# Self-Test: An Antibody Fv Against Quinol Monooxygenase

The target is a quinol monooxygenase from the Terrabacteria group, and the binder is an antibody Fv made of a VH and a VL domain. Structures and outcomes here are all computed, from predicted complexes judged at the binding interface; none is measured.

Target sequence: MNDTKNPYVTVLWEARAKAGREAEMKAFMTAAVTPSRNDLGNIDYEAHEVEGQPGTFIIYERWENRDALDRHLSAPGCRNWCLSS

Starting design: VH: EVQLQESGPSLVKPSQTLSLTCSVTGDTNPNSFYSWIRKFPGNKLEYMGYISGSGRTRYHPSLKSRISITRDTSKNQYYLQLNSVTTEDTATYYCARNYLDYWGQGTSVTVSS VL: DIVLTQSPATLSVTPGDSVSLSCRASQSILQYLHWYQQKSHESPRLLIKYADELESGIPSRFSGSGSGTDFTLSINSVETEDFGMYFCQQYFDHPLTFGGGTKLEIK

Residues are numbered sequentially along each chain. In the starting model, the two domains straddle the target's Leu40. VH Phe33, Tyr50 and Tyr99 pack against it from one side, and VL Tyr91 from the other. VH Arg56 forms a salt bridge with target Glu64. VL Leu30, Tyr32, Tyr50 and Phe92 cover a greasy stretch containing target Ala31, Pro35, Ala75 and Pro76, while VL Asp93 and His94 sit by target Asn38.

This design is the first template. Each round edits the current template, and an edited design replaces it only if it ranks better.

## Round 1: VH phenylalanine 33 to tyrosine, VH asparagine 98 to aspartate, VL histidine 94 to arginine

Q: Are these three edits, in CDR-H1, CDR-H3 and CDR-L3, expected together to be affinity-enhancing or affinity-reducing?

A: Expected to be enhancing, so the trio becomes the template. Phe33 only packs on target Leu40 and Gly41; Tyr33 keeps the Leu40 contact and adds hydrogen bonds to Glu64 and the backbone of Gly41. Arg94 stays against Asn38 and gains a hydrogen bond to the backbone of Arg37. Residue 98 makes only slight contact either way. Tyrosine's added polarity may help, but the edits came together, so none can be credited alone.

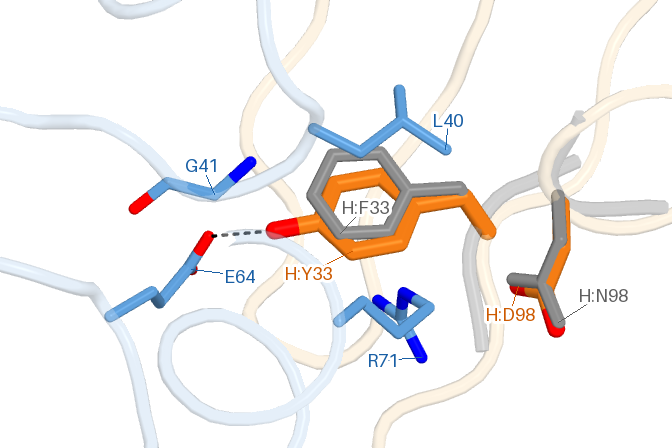
VH Phe33 to Tyr and Asn98 to Asp near target Leu40, Gly41, Glu64 and Arg71, with old side chains gray, new ones orange and target residues blue. In every panel, a dashed line is a polar contact in that particular model; the discussion ignores those that don't recur across predictions.

## Round 2: VH serine 54 to alanine

Q: How would VH serine 54 to alanine, in CDR-H2, change the binder's engagement with the target?

A: It leaves predicted engagement about unchanged, and the template stays. Ser54 hydrogen-bonds to target Glu64; Ala54 cannot, and only grazes Glu64 and Asn2. That bond probably contributes little here.

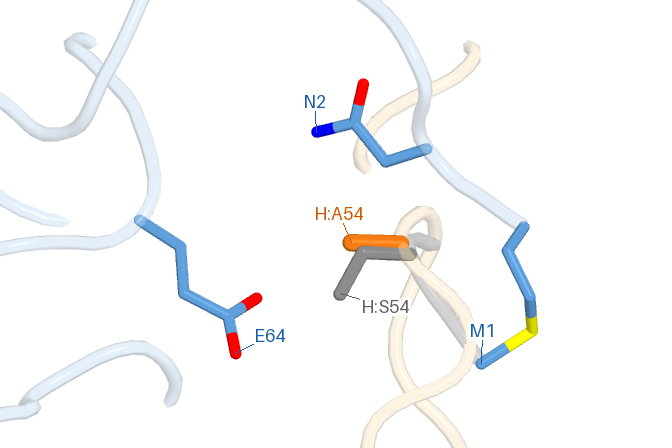
VH Ser54 to Ala, with target Met1, Asn2 and Glu64.

## Round 3: VL arginine 94 to glutamate

Q: What would you expect if VL arginine 94 to glutamate, in CDR-L3, were applied to the binder and then tested against the target?

A: Expect weaker binding, likely; the template stays. Arg94 packs on target Asn38 and hydrogen-bonds to the backbone of Arg37. Glu94 keeps only a faint touch on Asn38. New hydrogen bonds from VL Phe92 and Asp93 to Asn38 do not rescue the ranking. Swapping a positive charge for a negative one is a plausible cause.

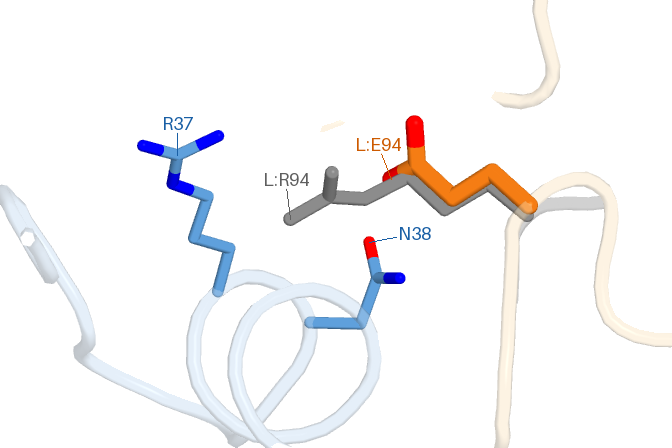
VL Arg94 to Glu, with target Arg37 and Asn38.

## Round 4: VL tyrosine 50 to valine

Q: Is VL tyrosine 50 to valine, in CDR-L2, expected to be affinity-enhancing or affinity-reducing?

A: Expected to be strongly reducing, so the template stays. Tyr50 lies across target Ala75 and Pro76, whereas Val50 reaches only Pro76. The smaller side chain, with no aromatic ring, probably covers too little of this greasy surface.

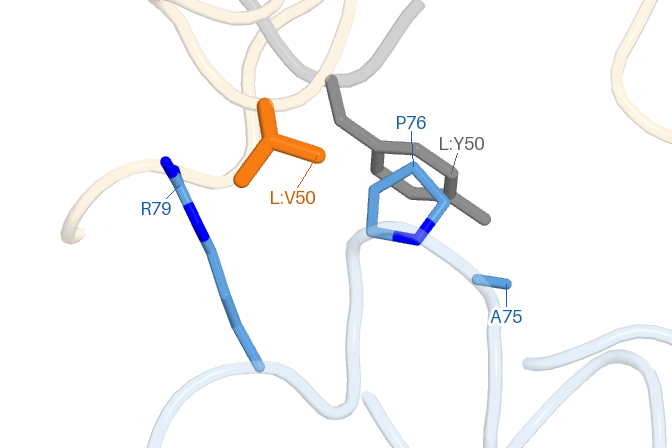
VL Tyr50 to Val, with target Ala75, Pro76 and Arg79.

## Round 5: VL aspartate 93 to leucine

Q: How would VL aspartate 93 to leucine, in CDR-L3, change the binder's engagement with the target?

A: It weakens predicted engagement severely, and the template stays. Asp93 rests against target Thr34. The model cannot place Leu93 with confidence, so its contacts are unknown. Losing the acidic group may be what hurts.

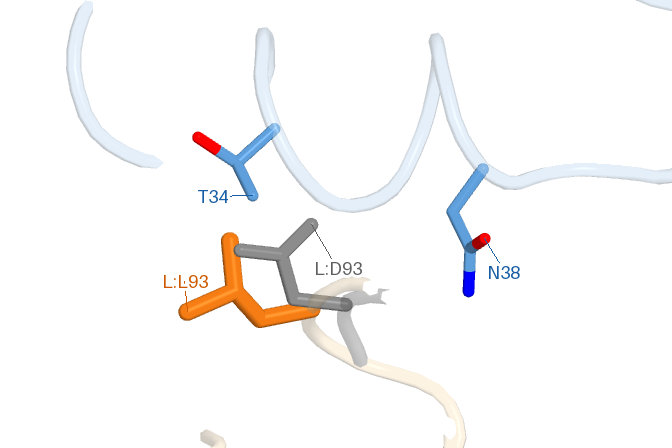
VL Asp93 to Leu, with target Thr34 and Asn38.

## Round 6: VH arginine 56 to serine, VH tyrosine 99 to aspartate, VL phenylalanine 92 to tyrosine

Q: What would you expect if these three edits, in CDR-H2, CDR-H3 and CDR-L3, were applied to the binder and then tested against the target?

A: Expect much weaker binding, probably; the template stays. Arg56 packs on target Glu64 and hydrogen-bonds to Tyr8, while Ser56 scarcely reaches Glu64. Tyr99 packs on Leu40 and Arg71 and hydrogen-bonds to Asp39 and the backbone of Leu40; Asp99 keeps Arg71 alone, now through a salt bridge. Tyr92 still packs on Pro35 and gains a hydrogen bond to the backbone of Ala31, but gives up Phe92's packing on Thr34. This round cannot say which edit does the damage.

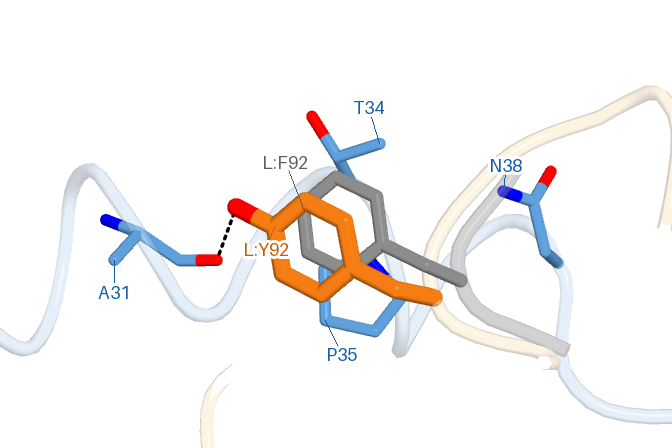
VL Phe92 to Tyr, with target Ala31, Thr34, Pro35 and Asn38.

## Round 7: VH tyrosine 99 to aspartate

Q: Is VH tyrosine 99 to aspartate, made alone this time, expected to be affinity-enhancing or affinity-reducing?

A: Expected to be reducing, so the template stays. As before, Asp99 pairs with target Arg71 but loses Tyr99's contacts with Leu40 and Asp39. One salt bridge probably does not repay the lost aromatic surface. The drop is smaller than in round 6, so this edit appears to explain only part of that loss.

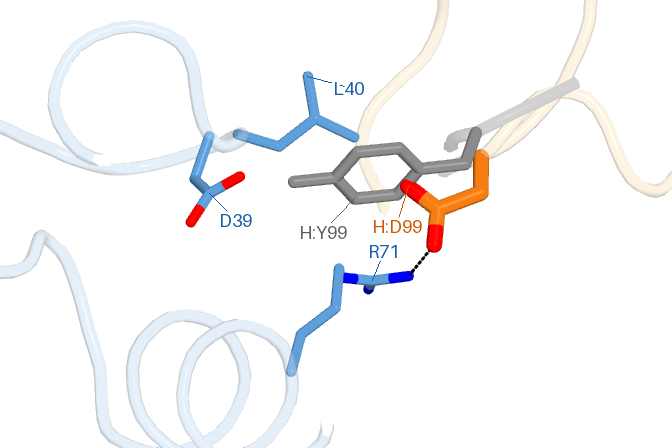
VH Tyr99 to Asp, with target Asp39, Leu40 and Arg71.

## Round 8: VL aspartate 93 to histidine

Q: How would VL aspartate 93 to histidine, in CDR-L3, change the binder's engagement with the target?

A: It weakens predicted engagement severely, and the template stays. Asp93 packs on target Thr34, but His93, like Leu93 before it, has no reliable modelled position. One replacement is greasy and the other polar, and what they share is the loss of the acidic group, which may therefore matter.

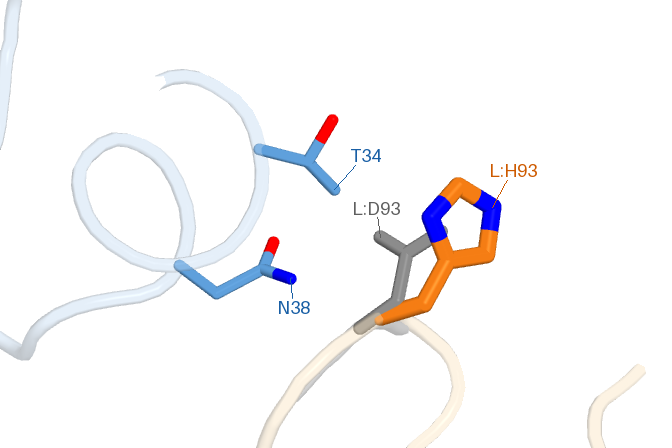
VL Asp93 to His, with target Thr34 and Asn38.

## Round 9: VL tyrosine 91 to arginine

Q: What would you expect if VL tyrosine 91 to arginine, in CDR-L3, were applied to the binder and then tested against the target?

A: Expect stronger binding, probably; this design becomes the template. In the previous template, Tyr91 hydrogen-bonds to target Asn38 through its backbone. Arg91 only skims Pro35 and Leu40, while its neighbors gain: VL Leu30 now packs on Ala32, Gln31 on Pro76, and the backbone of Phe92 bonds to Asn38. Arg91's own contacts do not explain the improvement.

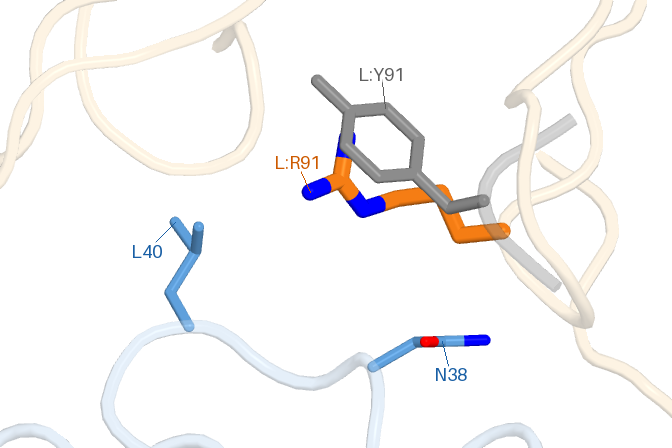
VL Tyr91 to Arg, with target Asn38 and Leu40.

## Round 10: VH serine 52 to asparagine

Q: Is VH serine 52 to asparagine, in CDR-H2, expected to be affinity-enhancing or affinity-reducing?

A: Expected to be neither, so the template stays. Ser52 just brushes target Glu64; Asn52 hydrogen-bonds to it, but VH Arg56 stops packing on the same residue. The gain and the loss may offset each other.

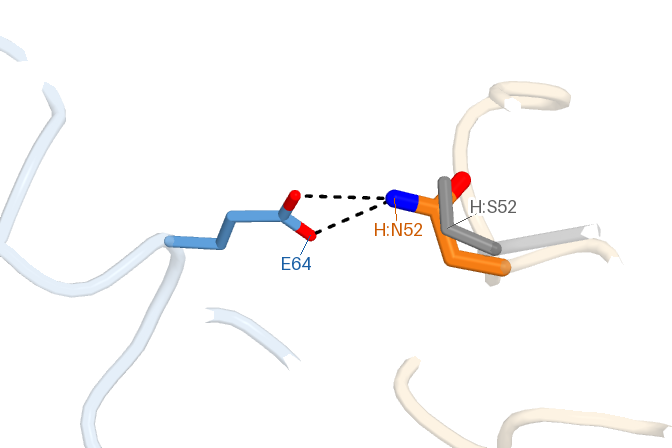
VH Ser52 to Asn, with target Glu64.

## Round 11: VL arginine 94 to lysine

Q: How would VL arginine 94 to lysine, in CDR-L3, change the binder's engagement with the target?

A: It leaves predicted engagement about unchanged, and the template stays. Arg94 packs on and hydrogen-bonds to target Asn38, while Lys94 makes only light contact. Glutamate also lost these contacts and ranked worse, so the positive charge probably matters more here than the exact contacts.

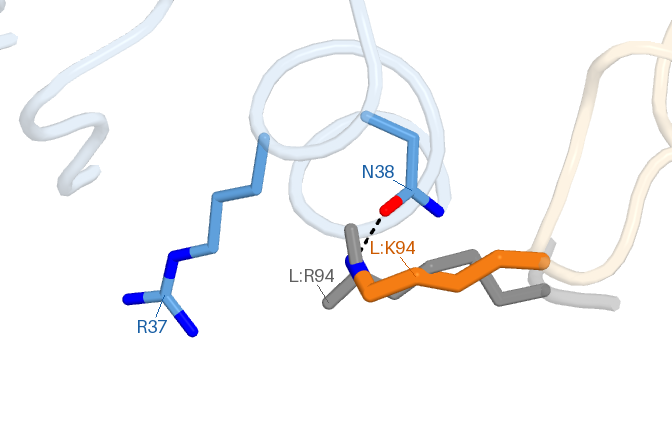
VL Arg94 to Lys, with target Arg37 and Asn38.

## Round 12: VH tyrosine 33 to arginine

Q: What would you expect if VH tyrosine 33 to arginine, in CDR-H1, were applied to the binder and then tested against the target?

A: Expect weaker binding, likely; the template stays. Tyr33 packs on target Leu40 and Gly41 and hydrogen-bonds to Glu64 and the backbone of Gly41. Arg33 keeps only Leu40. VH Asn31 also loses its bond to Asp67, and VH Tyr50 its packing on Leu40. A positive charge near Glu64 is apparently no substitute for tyrosine's ring.

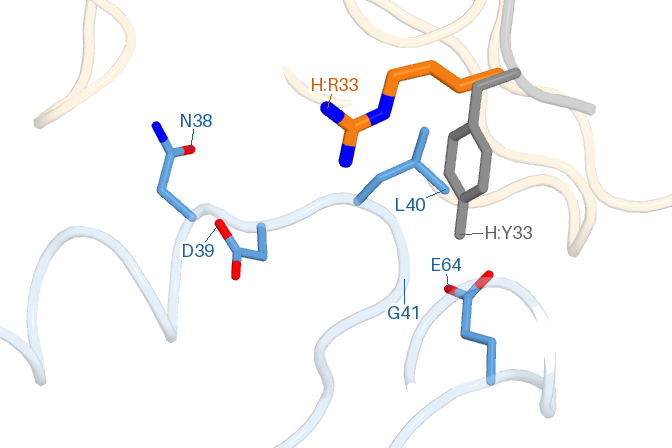
VH Tyr33 to Arg, with target Asn38, Asp39, Leu40, Gly41 and Glu64.

## Round 13: VL leucine 30 to serine

Q: Is VL leucine 30 to serine, in CDR-L1, expected to be affinity-enhancing or affinity-reducing?

A: Expected to be reducing, so the template stays. Leu30 packs on target Ala31 and Ala32; Ser30 holds no steady contact, and neighboring Gln31 leaves Pro76. A small polar side chain probably suits this greasy spot poorly.

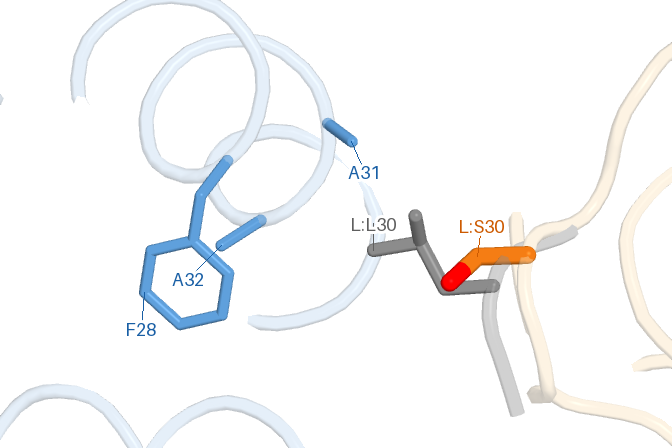
VL Leu30 to Ser, with target Phe28, Ala31 and Ala32.

## Round 14: VH arginine 56 to lysine

Q: How would VH arginine 56 to lysine, in CDR-H2, change the binder's engagement with the target?

A: It strengthens predicted engagement, and this design becomes the template. Yet Arg56 packs on and forms a salt bridge with target Glu64, while Lys56 hardly meets it. The positive charge is kept, but the contacts do not explain why lysine ranks better.

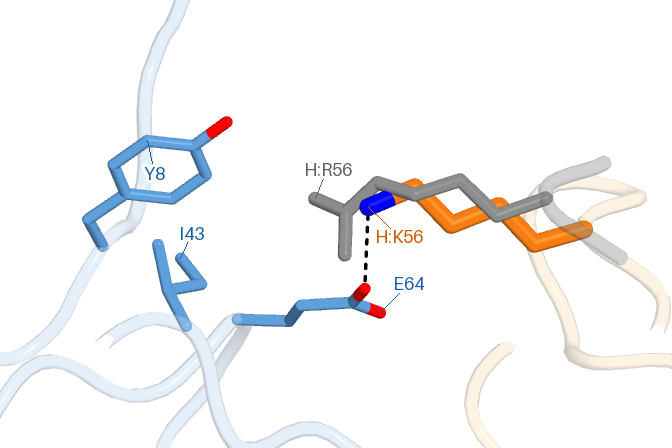
VH Arg56 to Lys, with target Tyr8, Ile43 and Glu64.

## Round 15: VH tyrosine 50 to glycine

Q: What would you expect if VH tyrosine 50 to glycine, in CDR-H2, were applied to the binder and then tested against the target?

A: Expect weaker binding, likely; the template stays. Tyr50 packs on target Leu40, and Gly50, with no side chain to offer, touches nothing steadily. VH Tyr33 also loses its hydrogen bonds to Glu64 and Gly41. New bonds from VH Arg58 to the backbone of Asn38 and Asp39 do not make up for the probable cost of the missing ring.

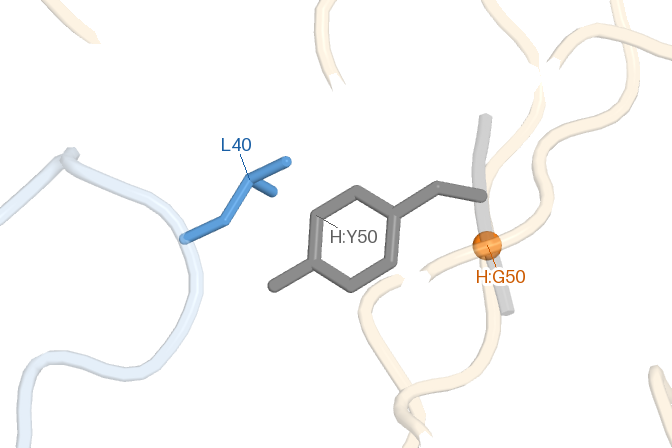
VH Tyr50 to Gly, with target Leu40.

## Round 16: VL leucine 30 to phenylalanine

Q: Is VL leucine 30 to phenylalanine, in CDR-L1, expected to be affinity-enhancing or affinity-reducing?

A: Expected to be strongly reducing, so the template stays. Phe30 still packs on target Ala31 but loses Ala32, and nearby VL Gln31 and Tyr32 lose contacts with Pro76 and Ala75. Phenylalanine is greasy too, so its larger size may be the problem.

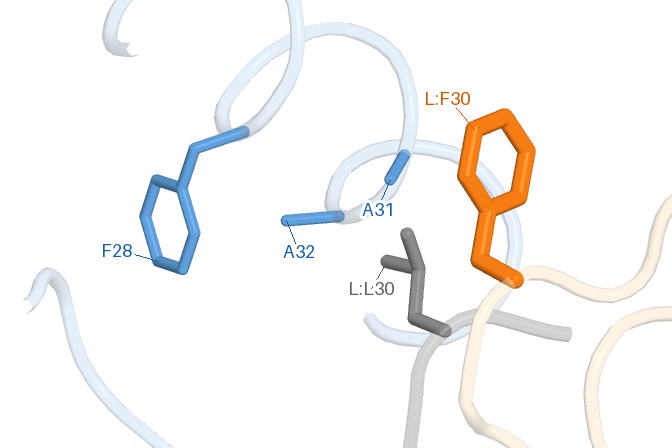
VL Leu30 to Phe, with target Phe28, Ala31 and Ala32.

## The best design

The round 14 design is the overall best, predicted to be far better than the start. It carries VH Tyr33, Lys56 and Asp98, and VL Arg91 and Arg94.

Final design: VH: EVQLQESGPSLVKPSQTLSLTCSVTGDTNPNSYYSWIRKFPGNKLEYMGYISGSGKTRYHPSLKSRISITRDTSKNQYYLQLNSVTTEDTATYYCARDYLDYWGQGTSVTVSS VL: DIVLTQSPATLSVTPGDSVSLSCRASQSILQYLHWYQQKSHESPRLLIKYADELESGIPSRFSGSGSGTDFTLSINSVETEDFGMYFCQQRFDRPLTFGGGTKLEIK

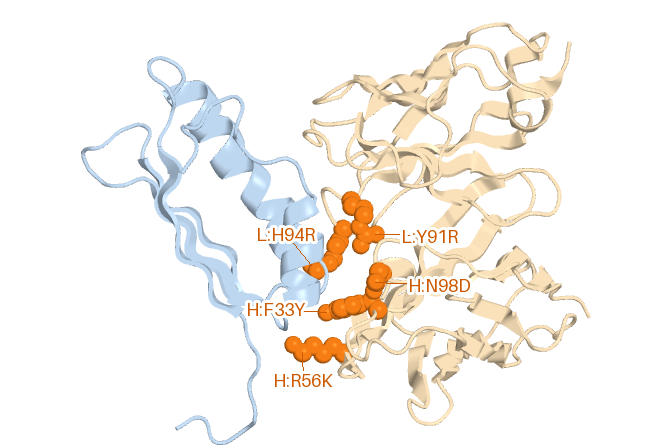
The whole final complex, with the target pale blue, the binder pale orange and the side chains that differ from the start as orange spheres.

## What this target wants from a binder

Around target Leu40, the predictions favor aromatic side chains from VH. Tyr50 and Tyr99 each lose ground when replaced, by glycine and aspartate respectively. At VH 33, tyrosine outranks arginine; its advantage over phenylalanine was seen only alongside other edits.

On the greasy patch of Ala31, Ala32, Ala75 and Pro76, they favor a mid-sized greasy residue at VL 30, where serine is too polar and phenylalanine perhaps too large, and a broad tyrosine rather than valine at VL 50.

Near Asn38, they favor keeping aspartate at VL 93 and a positive charge at VL 94, where arginine and lysine rank alike and glutamate falls behind. Arginine is also favored over tyrosine at VL 91, for reasons the contacts leave open.

Facing Glu64, lysine at VH 56 is favored over arginine, also without a clear explanation, while VH 52 and 54 tolerate the small changes tried. VH Asp98 forms a salt bridge with Arg71 in the final model, but its own contribution was never isolated, nor was that of phenylalanine over tyrosine at VL 92.

What to avoid, on these predictions, is giving up aromatic or greasy cover for a single charged contact, reversing the charge at VL 94, or replacing VL Asp93.